# Antibody substitutions against a Ruegeria SPOR domain-containing protein

The target is a SPOR domain-containing protein from Ruegeria, possibly just one domain of it: MAETTATAAETTATSNSLSKPFVQVGTFGVEANAKSAAEKIRRNGMDAQVRELKTDDDTVWRVVVGPADSKAQRKAILSDVKDLGFTDAFTASN

The starting antibody Fv, numbered sequentially along each chain, is: VH: QVQLVQSGAEVKKPGASVKVSCKASGYTFTKYTMHWVRQAPGQGLEYMGWIDPEDGDTNYAQKFQGRVTMTRDTSISTVYMEVRRLRSDDTAVYYCATSVEGKDVWGQGTLVTVSS VL: DIVMTQSPSSLSASVGDRVTITCRASQNIIFQLHWYQHEPGKAPKLLIYAANTLQGGVTSRFSGSGSGTDFTLTISTLQPEDFATYYCLQSDKNPHTFGGGTKVDIK

Folding the sequences together gives this model.
């Protein structure tokens, strides 16, 4: 609820049948927080990535899981991520 | 632009039920989790739970498990929160809230008064 | 459920004072601690998220610090509009839980 989402995801799913094959866990203003979130997710069996996103005035770090191979896998990931406390997670194109 | 508008104040007797609505506008309703928080008079904020509007999945705080039901109607971008078997200590202002593109958005609150 | 203990439960302060509010979690919540300001009759307002990150549009007089179990909200120079009740919220585990609140009153 309190985590801020900085940007909309861009589409990157050229070889995947899902238009939004990723689950965005959160957007973090501090890189260490993004790395800690990713580590929490990895300890729970999911492959998390930290991706830097620079804007005109700021740098933010997105934590994402994926790409998922199916809607069922994506839903399982999203459910698991929300169960870990990242309740504002959502599906994303990249 | 992003807005959450809640139903009006309610007065109930102990043992009754109340259903509060929260209508969303200005964003993709099904994309973002909706949270419910309440505040009883003279008390602090109390987290109640959340609903995912996409599929209706919910998570309730233990205190409310079995008495609270959250549902949604995607055709009118509305979430409902129902409390059953009301007690006097359920008197509170109930808020819905969401986070949309980095913006924390709250409904105006709904006062529910439970009195015999 | 994770118990969040705020200290103090209330305080009196003057405009211009430095105010420090603490929040202690019953379990390690890493960085997943958020601070809200709440005035009666209004919805809560997010100030600090993820322990130390200032929410957009919030004055830099507010800052947050800490990790693990011990967290602090600091108001560097108290202004008249800062007299409110402040809450911490953890989001590390479901259910999310608020602290008991700290009421900041005018002296």
């Amino acid at each position: 609820m309190a985590e801020t989402t900085a940007t909309a995801a861009e589409t990157t799913a050229t070889s995947n049948s899902l238009s939004k094959p990723f689950v965005q866990v959160g957007t973090f203003g501090v890189e260490a927080n993004a790395k800690s979130a990713a580590e929490k997710i990895r300890r729970n069996g999911m492959d998390a990535q930290v991706r830097e996103l620079k804007t005109d005035d700021d740098t933010v770090w997105r934590v994402v899981v994926g790409p998922a191979d199916s809607k069922a896998q994506r839903k399982a990931i999203l459910s698991d991520v929300k169960d870990l406390g990242f309740t504002d997670a959502f599906t994303a194109s990249n | 632009q992003v807005q959450l508008v809640q139903s009006g104040a309610e007065v109930k007797k102990p043992g009754a039920s109340v259903k509060v609505s929260c209508k969303a506008s200005g964003y993709t309703f099904t994309k973002y989790t909706m949270h419910w928080v309440r505040q009883a008079p003279g008390q602090g904020l109390e987290y109640m739970g959340w609903i995912d509007p996409e599929d209706g999945d919910t998570n309730y705080a233990q205190k409310f498990q079995g008495r609270v039901t959250m549902t949604r109607d995607t055709s009118i971008s509305t979430v409902y929160m129902e409390v059953r078997r009301l007690r006097s200590d359920d008197t509170a202002v109930y808020y819905c809230a969401t986070s949309v593109e980095g913006k924390d958005v709250w409904g105006q609150g709904t006062l529910v008064t439970v009195s015999s | 459920d994770i118990v969040m203990t705020q200290s103090p439960s209330s305080l009196s302060a003057s405009v211009g004072d430095r105010v420090t509010i603490t929040c202690r979690a019953s379990q390690n919540i890493i960085f997943q601690l958020h601070w809200y300001q709440h005035e009666p009759g209004k919805a809560p307002k997010l100030l600090i998220y993820a322990a130390n990150t200032l929410q957009g549009g919030v004055t830099s007089r507010f800052s947050g610090s800490g990790s693990g179990t011990d967290f602090t909200l600091t108001i560097s120079t108290l202004q008249p509009e800062d007299f409110a009740t402040y809450y911490c919220l953890q989001s590390d585990k479901n259910p999310h839980t608020f602290g008991g609140g700290t009421k900041v009153d005018i002296k």

All structures and effects here come from comparing computed models of the complex, and none is measured.

1. The binder bearing light-chain I30F is predicted to engage the target about as tightly as the starting design does. Isoleucine at this CDR-L1 position only grazes target S36, and the larger phenylalanine does no more. Elsewhere, heavy-chain D57 comes close to target D83, an acid beside an acid. The starting design remains the parent sequence, the best so far and the base for the next variant.

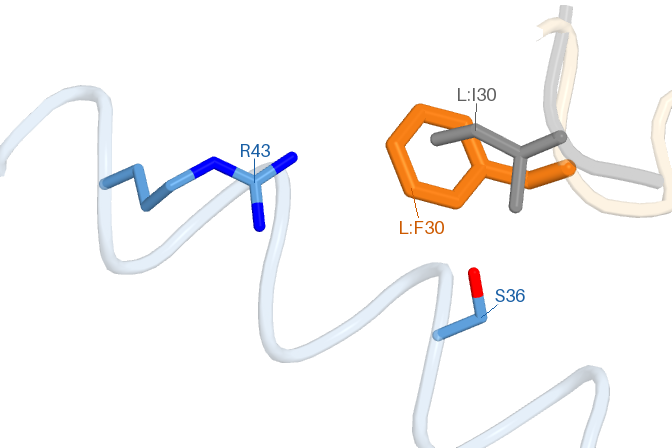
Light-chain I30F near target S36 and R43, with the old side chain in gray, the new one in orange and target residues in blue. The close-ups each come from a single predicted structure, whose polar contacts are dashed; the text counts only contacts that most of the models share.

2. Heavy-chain T33Q+D104W is probably a much worse binder, according to the prediction. In the parent sequence, T33 in CDR-H1 hydrogen-bonds to target K82 and the backbone of target T87, while D104 in CDR-H3 makes no steady contact. The variant cannot be placed on the target with confidence, so there are no new contacts to read. Either substitution could be responsible, and neither is kept.

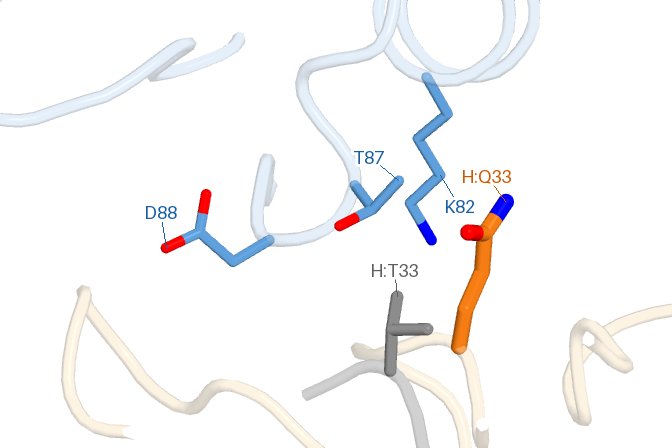
Heavy-chain T33Q, shown with target K82, T87 and D88.

3. For the heavy-chain T33I variant, the predicted strength of binding shrinks. Isoleucine branches like threonine and still rests against target K82 and T87, but it has no hydroxyl to hydrogen-bond with them. Light-chain N94 also loses its bond to the target K82 backbone. Nonpolar contact seems a poor replacement for the polar bonds here, and T33 stays.

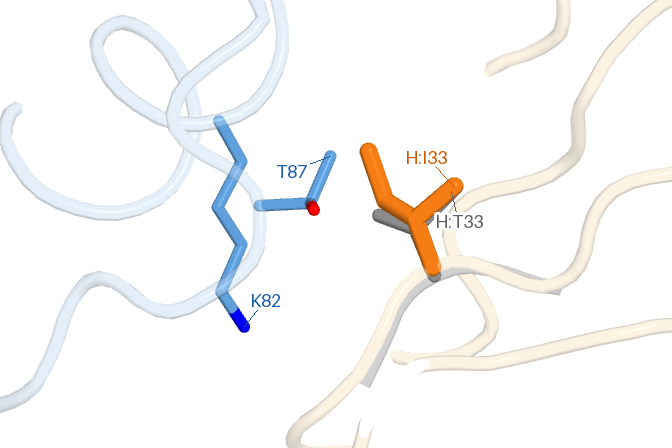
Heavy-chain T33I beside target K82 and T87, with the old binder laid onto the new pose.

4. The light-chain I30D variant is built from the parent sequence, and it is predicted to be the stronger binder. The light touch on target S36 gives way to an equally light one on target R43. Aspartate may suit an exposed spot near an arginine, but no salt bridge appears. The clearer change is indirect: light-chain N52 gains a hydrogen bond to target N33. I30D joins the parent sequence.

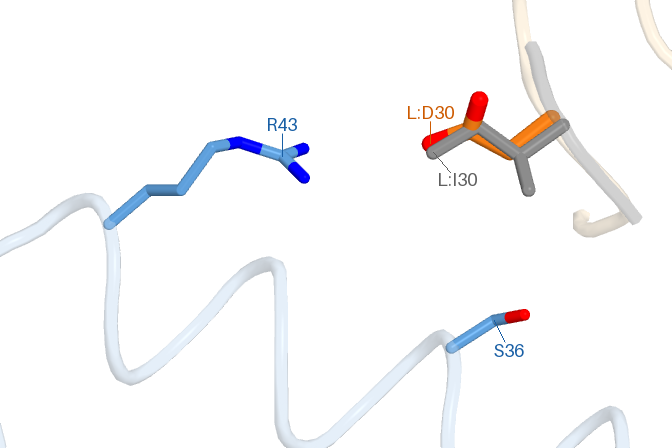
Light-chain I30D, shown with target S36 and R43.

5. Basically, heavy-chain G102N leaves predicted binding where it is. The CDR-H3 glycine has no steady contact with the target, whereas asparagine reaches the strand residue T27 and lies against it. It makes no hydrogen bond there, and the extra contact apparently adds little. The parent sequence keeps its glycine.

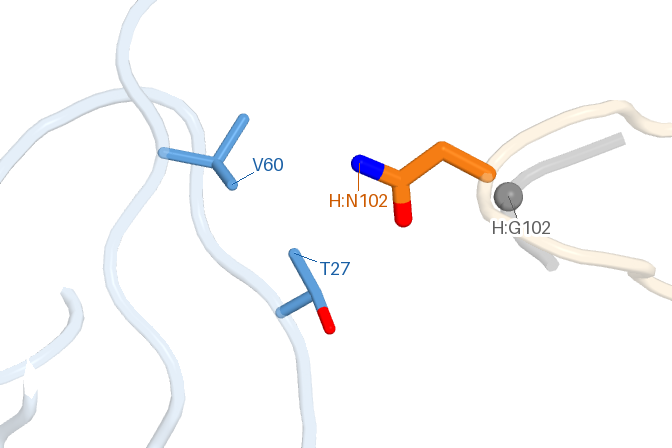
Heavy-chain G102N near target T27 and V60.

6. For binding to the target, light-chain F31Y is predicted to be harmful. This CDR-L1 phenylalanine nestles against target F28 and the helix residues N33, S36 and A37. Tyrosine retains N33 and S36 but loses F28 and A37, suggesting that its hydroxyl keeps the ring from settling on the nonpolar part of the patch. Heavy-chain S99 gains contact with target D88, and light-chain H96 bonds to the target G85 backbone, but these do not compensate. F31 stays.

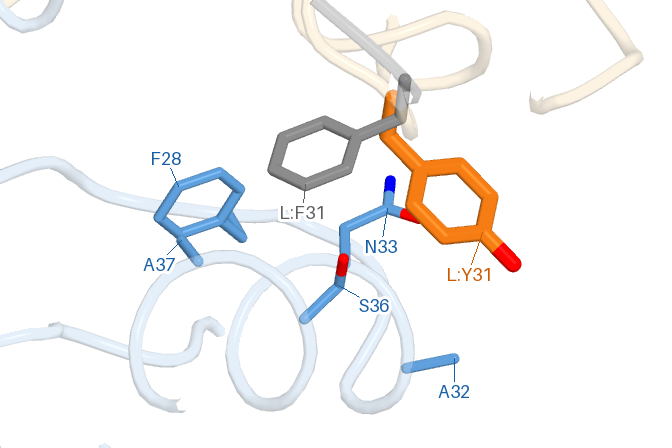
Light-chain F31Y among target F28, A32, N33, S36 and A37.

7. The binder bearing heavy-chain S99P is expected to engage the target less tightly than the parent sequence does. Serine in CDR-H3 only brushes target D88, while proline presses against it, and heavy-chain D55 adds packing against target K75. These contacts do not explain the loss. Proline restricts the backbone and removes a hydroxyl, and either might matter beside an aspartate. The substitution is dropped.

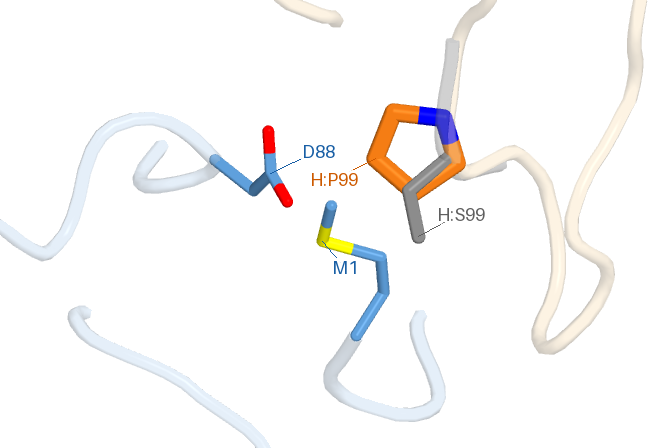
Heavy-chain S99P, shown with target D88 and M1.

8. Heavy-chain K103I is probably a neutral change for modelled binding. Neither lysine nor isoleucine makes steady contact with the target from this CDR-H3 position, which may be why trading a charge for a hydrophobic group matters so little. Nearby, heavy-chain S99 settles against target D88 without evident benefit. The parent sequence is unchanged.

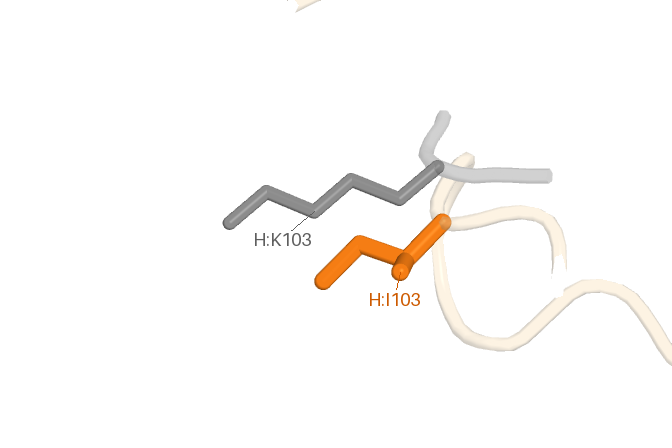
Heavy-chain K103I, with no target residue close enough to be drawn.

9. For the heavy-chain K31D variant, the computed strength of binding grows. The CDR-H1 lysine lies against target F90, whereas aspartate forms a salt bridge with target K20. Heavy-chain D52 also gains a salt bridge to target K75, and heavy-chain S99 packs against target D88. Reversing the charge plausibly suits a part of the target that presents lysines. K31D is carried forward alongside light-chain I30D.

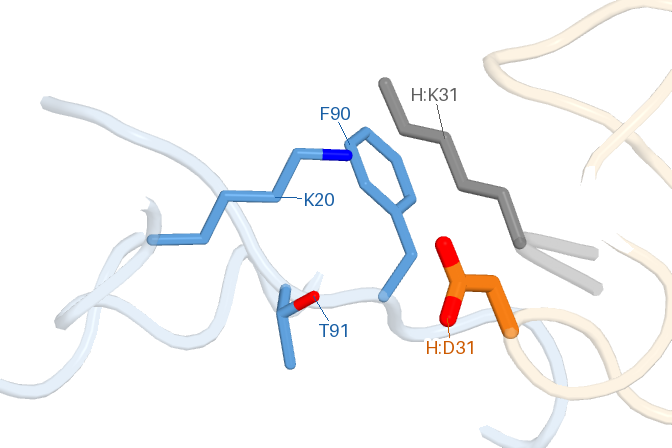
Heavy-chain K31D near target K20, F90 and T91.

10. Heavy-chain E54K, built from the updated parent sequence, is by far the weaker binder in the prediction. The CDR-H2 glutamate forms a salt bridge with target K75. Lysine gives that up and sits close to target R74, positive against positive, while heavy-chain D52 loses its own bridge to K75. The likely lesson is that this basic stretch of the target needs acidic partners. E54 stays.

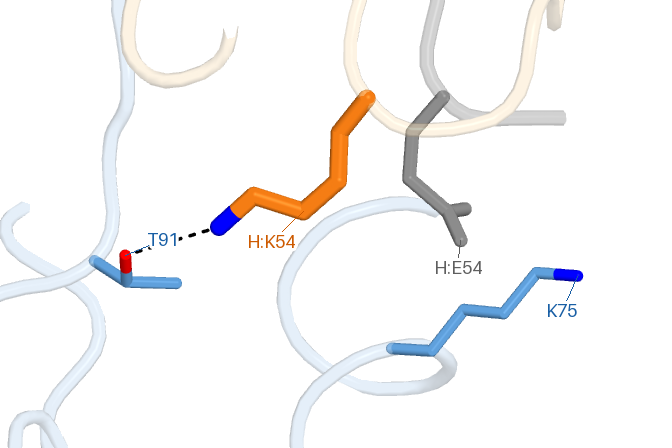
Heavy-chain E54K, shown with target K75 and T91.

11. Together, heavy-chain D57R+D104M push predicted binding upward. Neither aspartate has a steady target contact in the parent sequence. Arginine at 57, in CDR-H2, lies along target S79 and forms a salt bridge with target D83, while methionine at 104 still makes no steady contact. Light-chain Q32 loses its hydrogen bond to target K40. The new bridge is a tempting explanation, but this variant cannot separate the substitutions. Both enter the parent sequence.

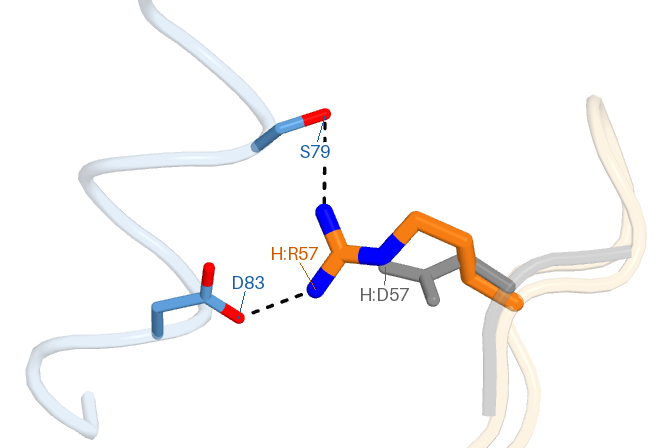
Heavy-chain D57R beside target S79 and D83.

12. For binding to the target, heavy-chain D31N + light-chain T53L is predicted to be very harmful. In the current parent sequence, heavy-chain D31 only skims target K20, A89 and F90; the uncharged asparagine skims A89, F90 and T91 instead. In CDR-L2, leucine extends threonine's contact with target G29 to F28 and V60. However, the light-chain A50 backbone and N52 lose their hydrogen bonds to target N33, and heavy-chain D52 loses its bridge to target K75. Either substitution could contribute, and both are discarded.

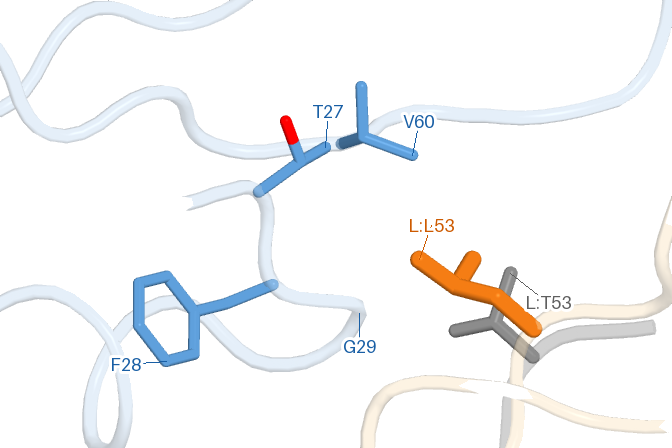
Light-chain T53L near target T27, F28, G29 and V60, with the old binder laid onto the new pose.

13. The binder bearing light-chain D30M is predicted to engage the target about as tightly as the parent sequence does. Aspartate now just brushes target S36, whereas methionine packs against it, and light-chain Q32 regains its hydrogen bond to target K40. A negative charge therefore seems unnecessary here, and the earlier gain from I30D is hard to pin on attraction to target R43. D30 is retained.

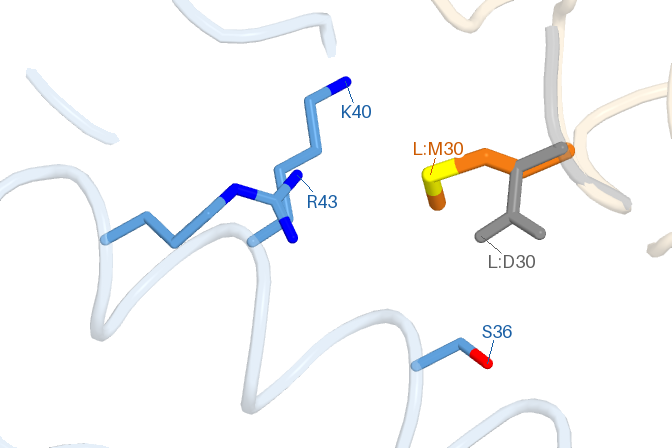
Light-chain D30M, shown with target S36, K40 and R43.

14. Heavy-chain T33M is modelled as a much worse binder. Like isoleucine, methionine touches target K82 and T87 without threonine's hydrogen bonds. Heavy-chain D52 and D55 lose their salt bridges to target K75, and the light-chain D92 backbone loses its bond to target K40. New light-chain contacts, from Q32 to target K40, A50 to target F28 and T53 to the target G29 backbone, do not make up for this. The position seems to need a small polar side chain, and T33 stays.

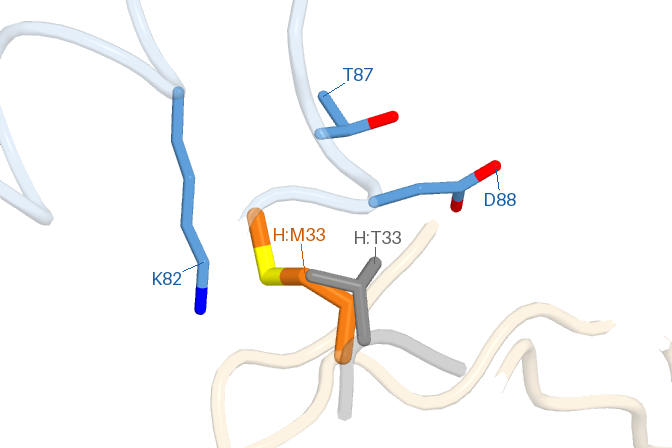
Heavy-chain T33M beside target K82, T87 and D88.

15. For the light-chain T53I variant, the expected strength of binding shrinks. Threonine touches target G29, while isoleucine spreads across T27, F28 and G29. As in the variant containing T53L, light-chain A50 and N52 lose their hydrogen bonds to target N33. This time the substitution is alone, which suggests that a larger hydrophobic group here shifts CDR-L2 away from its polar contacts. The parent sequence keeps T53.

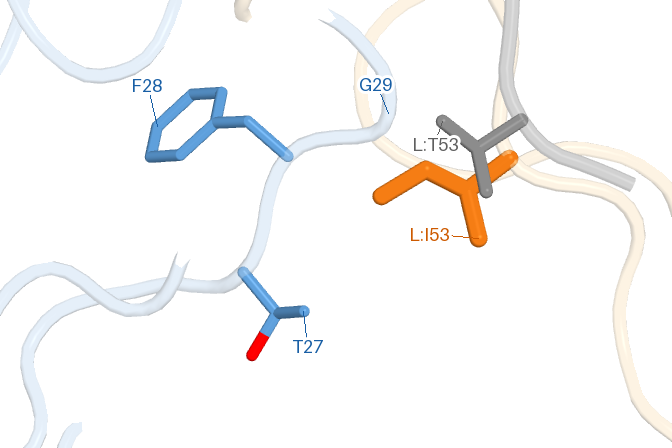
Light-chain T53I near target T27, F28 and G29, with the old binder laid onto the new pose.

16. The light-chain Y49W variant, built from the same parent sequence, is predicted to be the weaker binder. This framework tyrosine, just before CDR-L2, lightly touches target T27, F28 and G29. Tryptophan packs more firmly against T27 and F28, so the contacts offer no clear reason for the loss. The larger ring may simply fit this edge of the interface less well. Y49 stays.

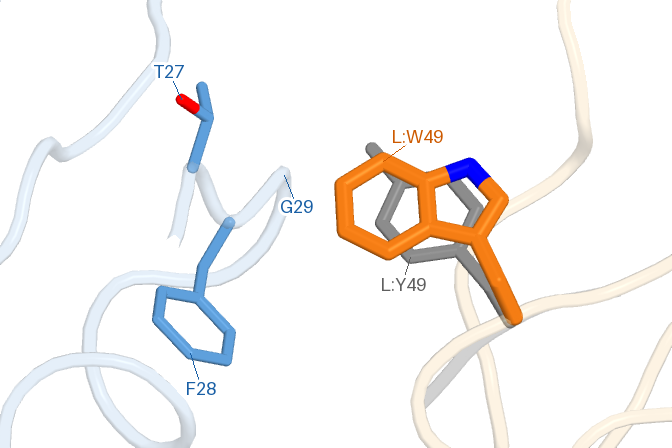
Light-chain Y49W, shown with target T27, F28 and G29.

17. Basically, heavy-chain R57V moves predicted binding neither up nor down. Valine gives up arginine's packing on target S79 and its salt bridge with target D83, while light-chain Q32 recovers its hydrogen bond to target K40. The bridge thus looks dispensable. The gain from D57R+D104M may instead reflect removing an acid near target D83, the change at heavy-chain 104, or both. R57 is retained.

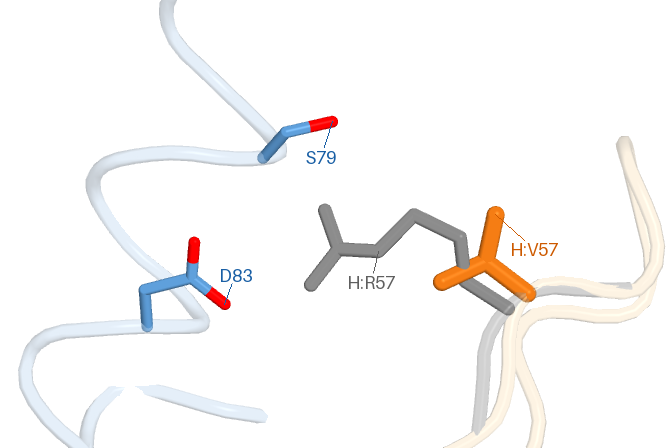
Heavy-chain R57V near target S79 and D83.

The best design overall is the one from variant 11, carrying light-chain I30D and heavy-chain K31D+D57R+D104M. It has a confidently modelled interface and is predicted to bind far better than the starting design.

Its sequence is: VH: QVQLVQSGAEVKKPGASVKVSCKASGYTFTDYTMHWVRQAPGQGLEYMGWIDPEDGRTNYAQKFQGRVTMTRDTSISTVYMEVRRLRSDDTAVYYCATSVEGKMVWGQGTLVTVSS VL: DIVMTQSPSSLSASVGDRVTITCRASQNIDFQLHWYQHEPGKAPKLLIYAANTLQGGVTSRFSGSGSGTDFTLTISTLQPEDFATYYCLQSDKNPHTFGGGTKVDIK

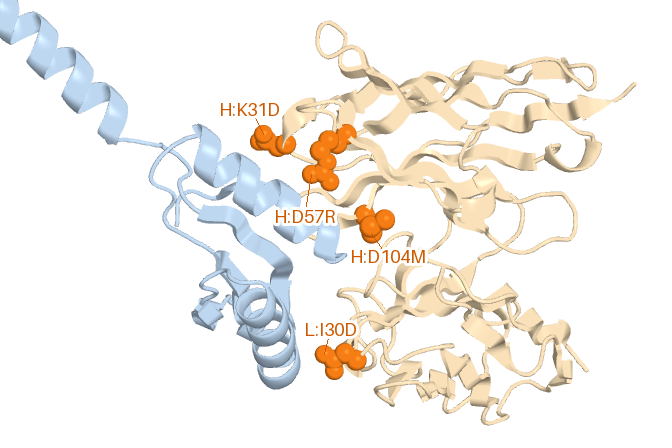
The final complex, with the target in pale blue, the binder in pale orange and side chains that differ from the start as orange spheres.

The predictions favor a binder that meets this target's lysines with acids and preserves its hydrogen bonds. On the heavy chain, that means D52, E54 and D55 around target K75, with D52 also reaching target K82, and aspartate over lysine at position 31, near target K20. Heavy-chain 33 does best as threonine, whose small polar side chain bonds to target K82 and the T87 backbone. Heavy-chain Y32, H35 and W50 contact target F90, D88 and K82/T87, respectively, though no variant tests them.

On the light chain, the models favor phenylalanine at 31 against target F28 and A37, and threonine at 53, which leaves A50 and N52 bonded to target N33. Light-chain D92, also untested, pairs with target K40. There is more freedom at light-chain 30, where aspartate and methionine fare alike, at heavy-chain 57, where arginine and valine do, and at heavy-chain 102 and 103.

The changes to avoid, by these predictions, are a positive charge at heavy-chain 54, larger hydrophobic residues at heavy-chain 33 or light-chain 53, tyrosine at light-chain 31, tryptophan at light-chain 49 and proline at heavy-chain 99. Extra packing alone does not improve predicted binding in these variants, and it is a poor trade when hydrogen bonds or salt bridges are lost along the way.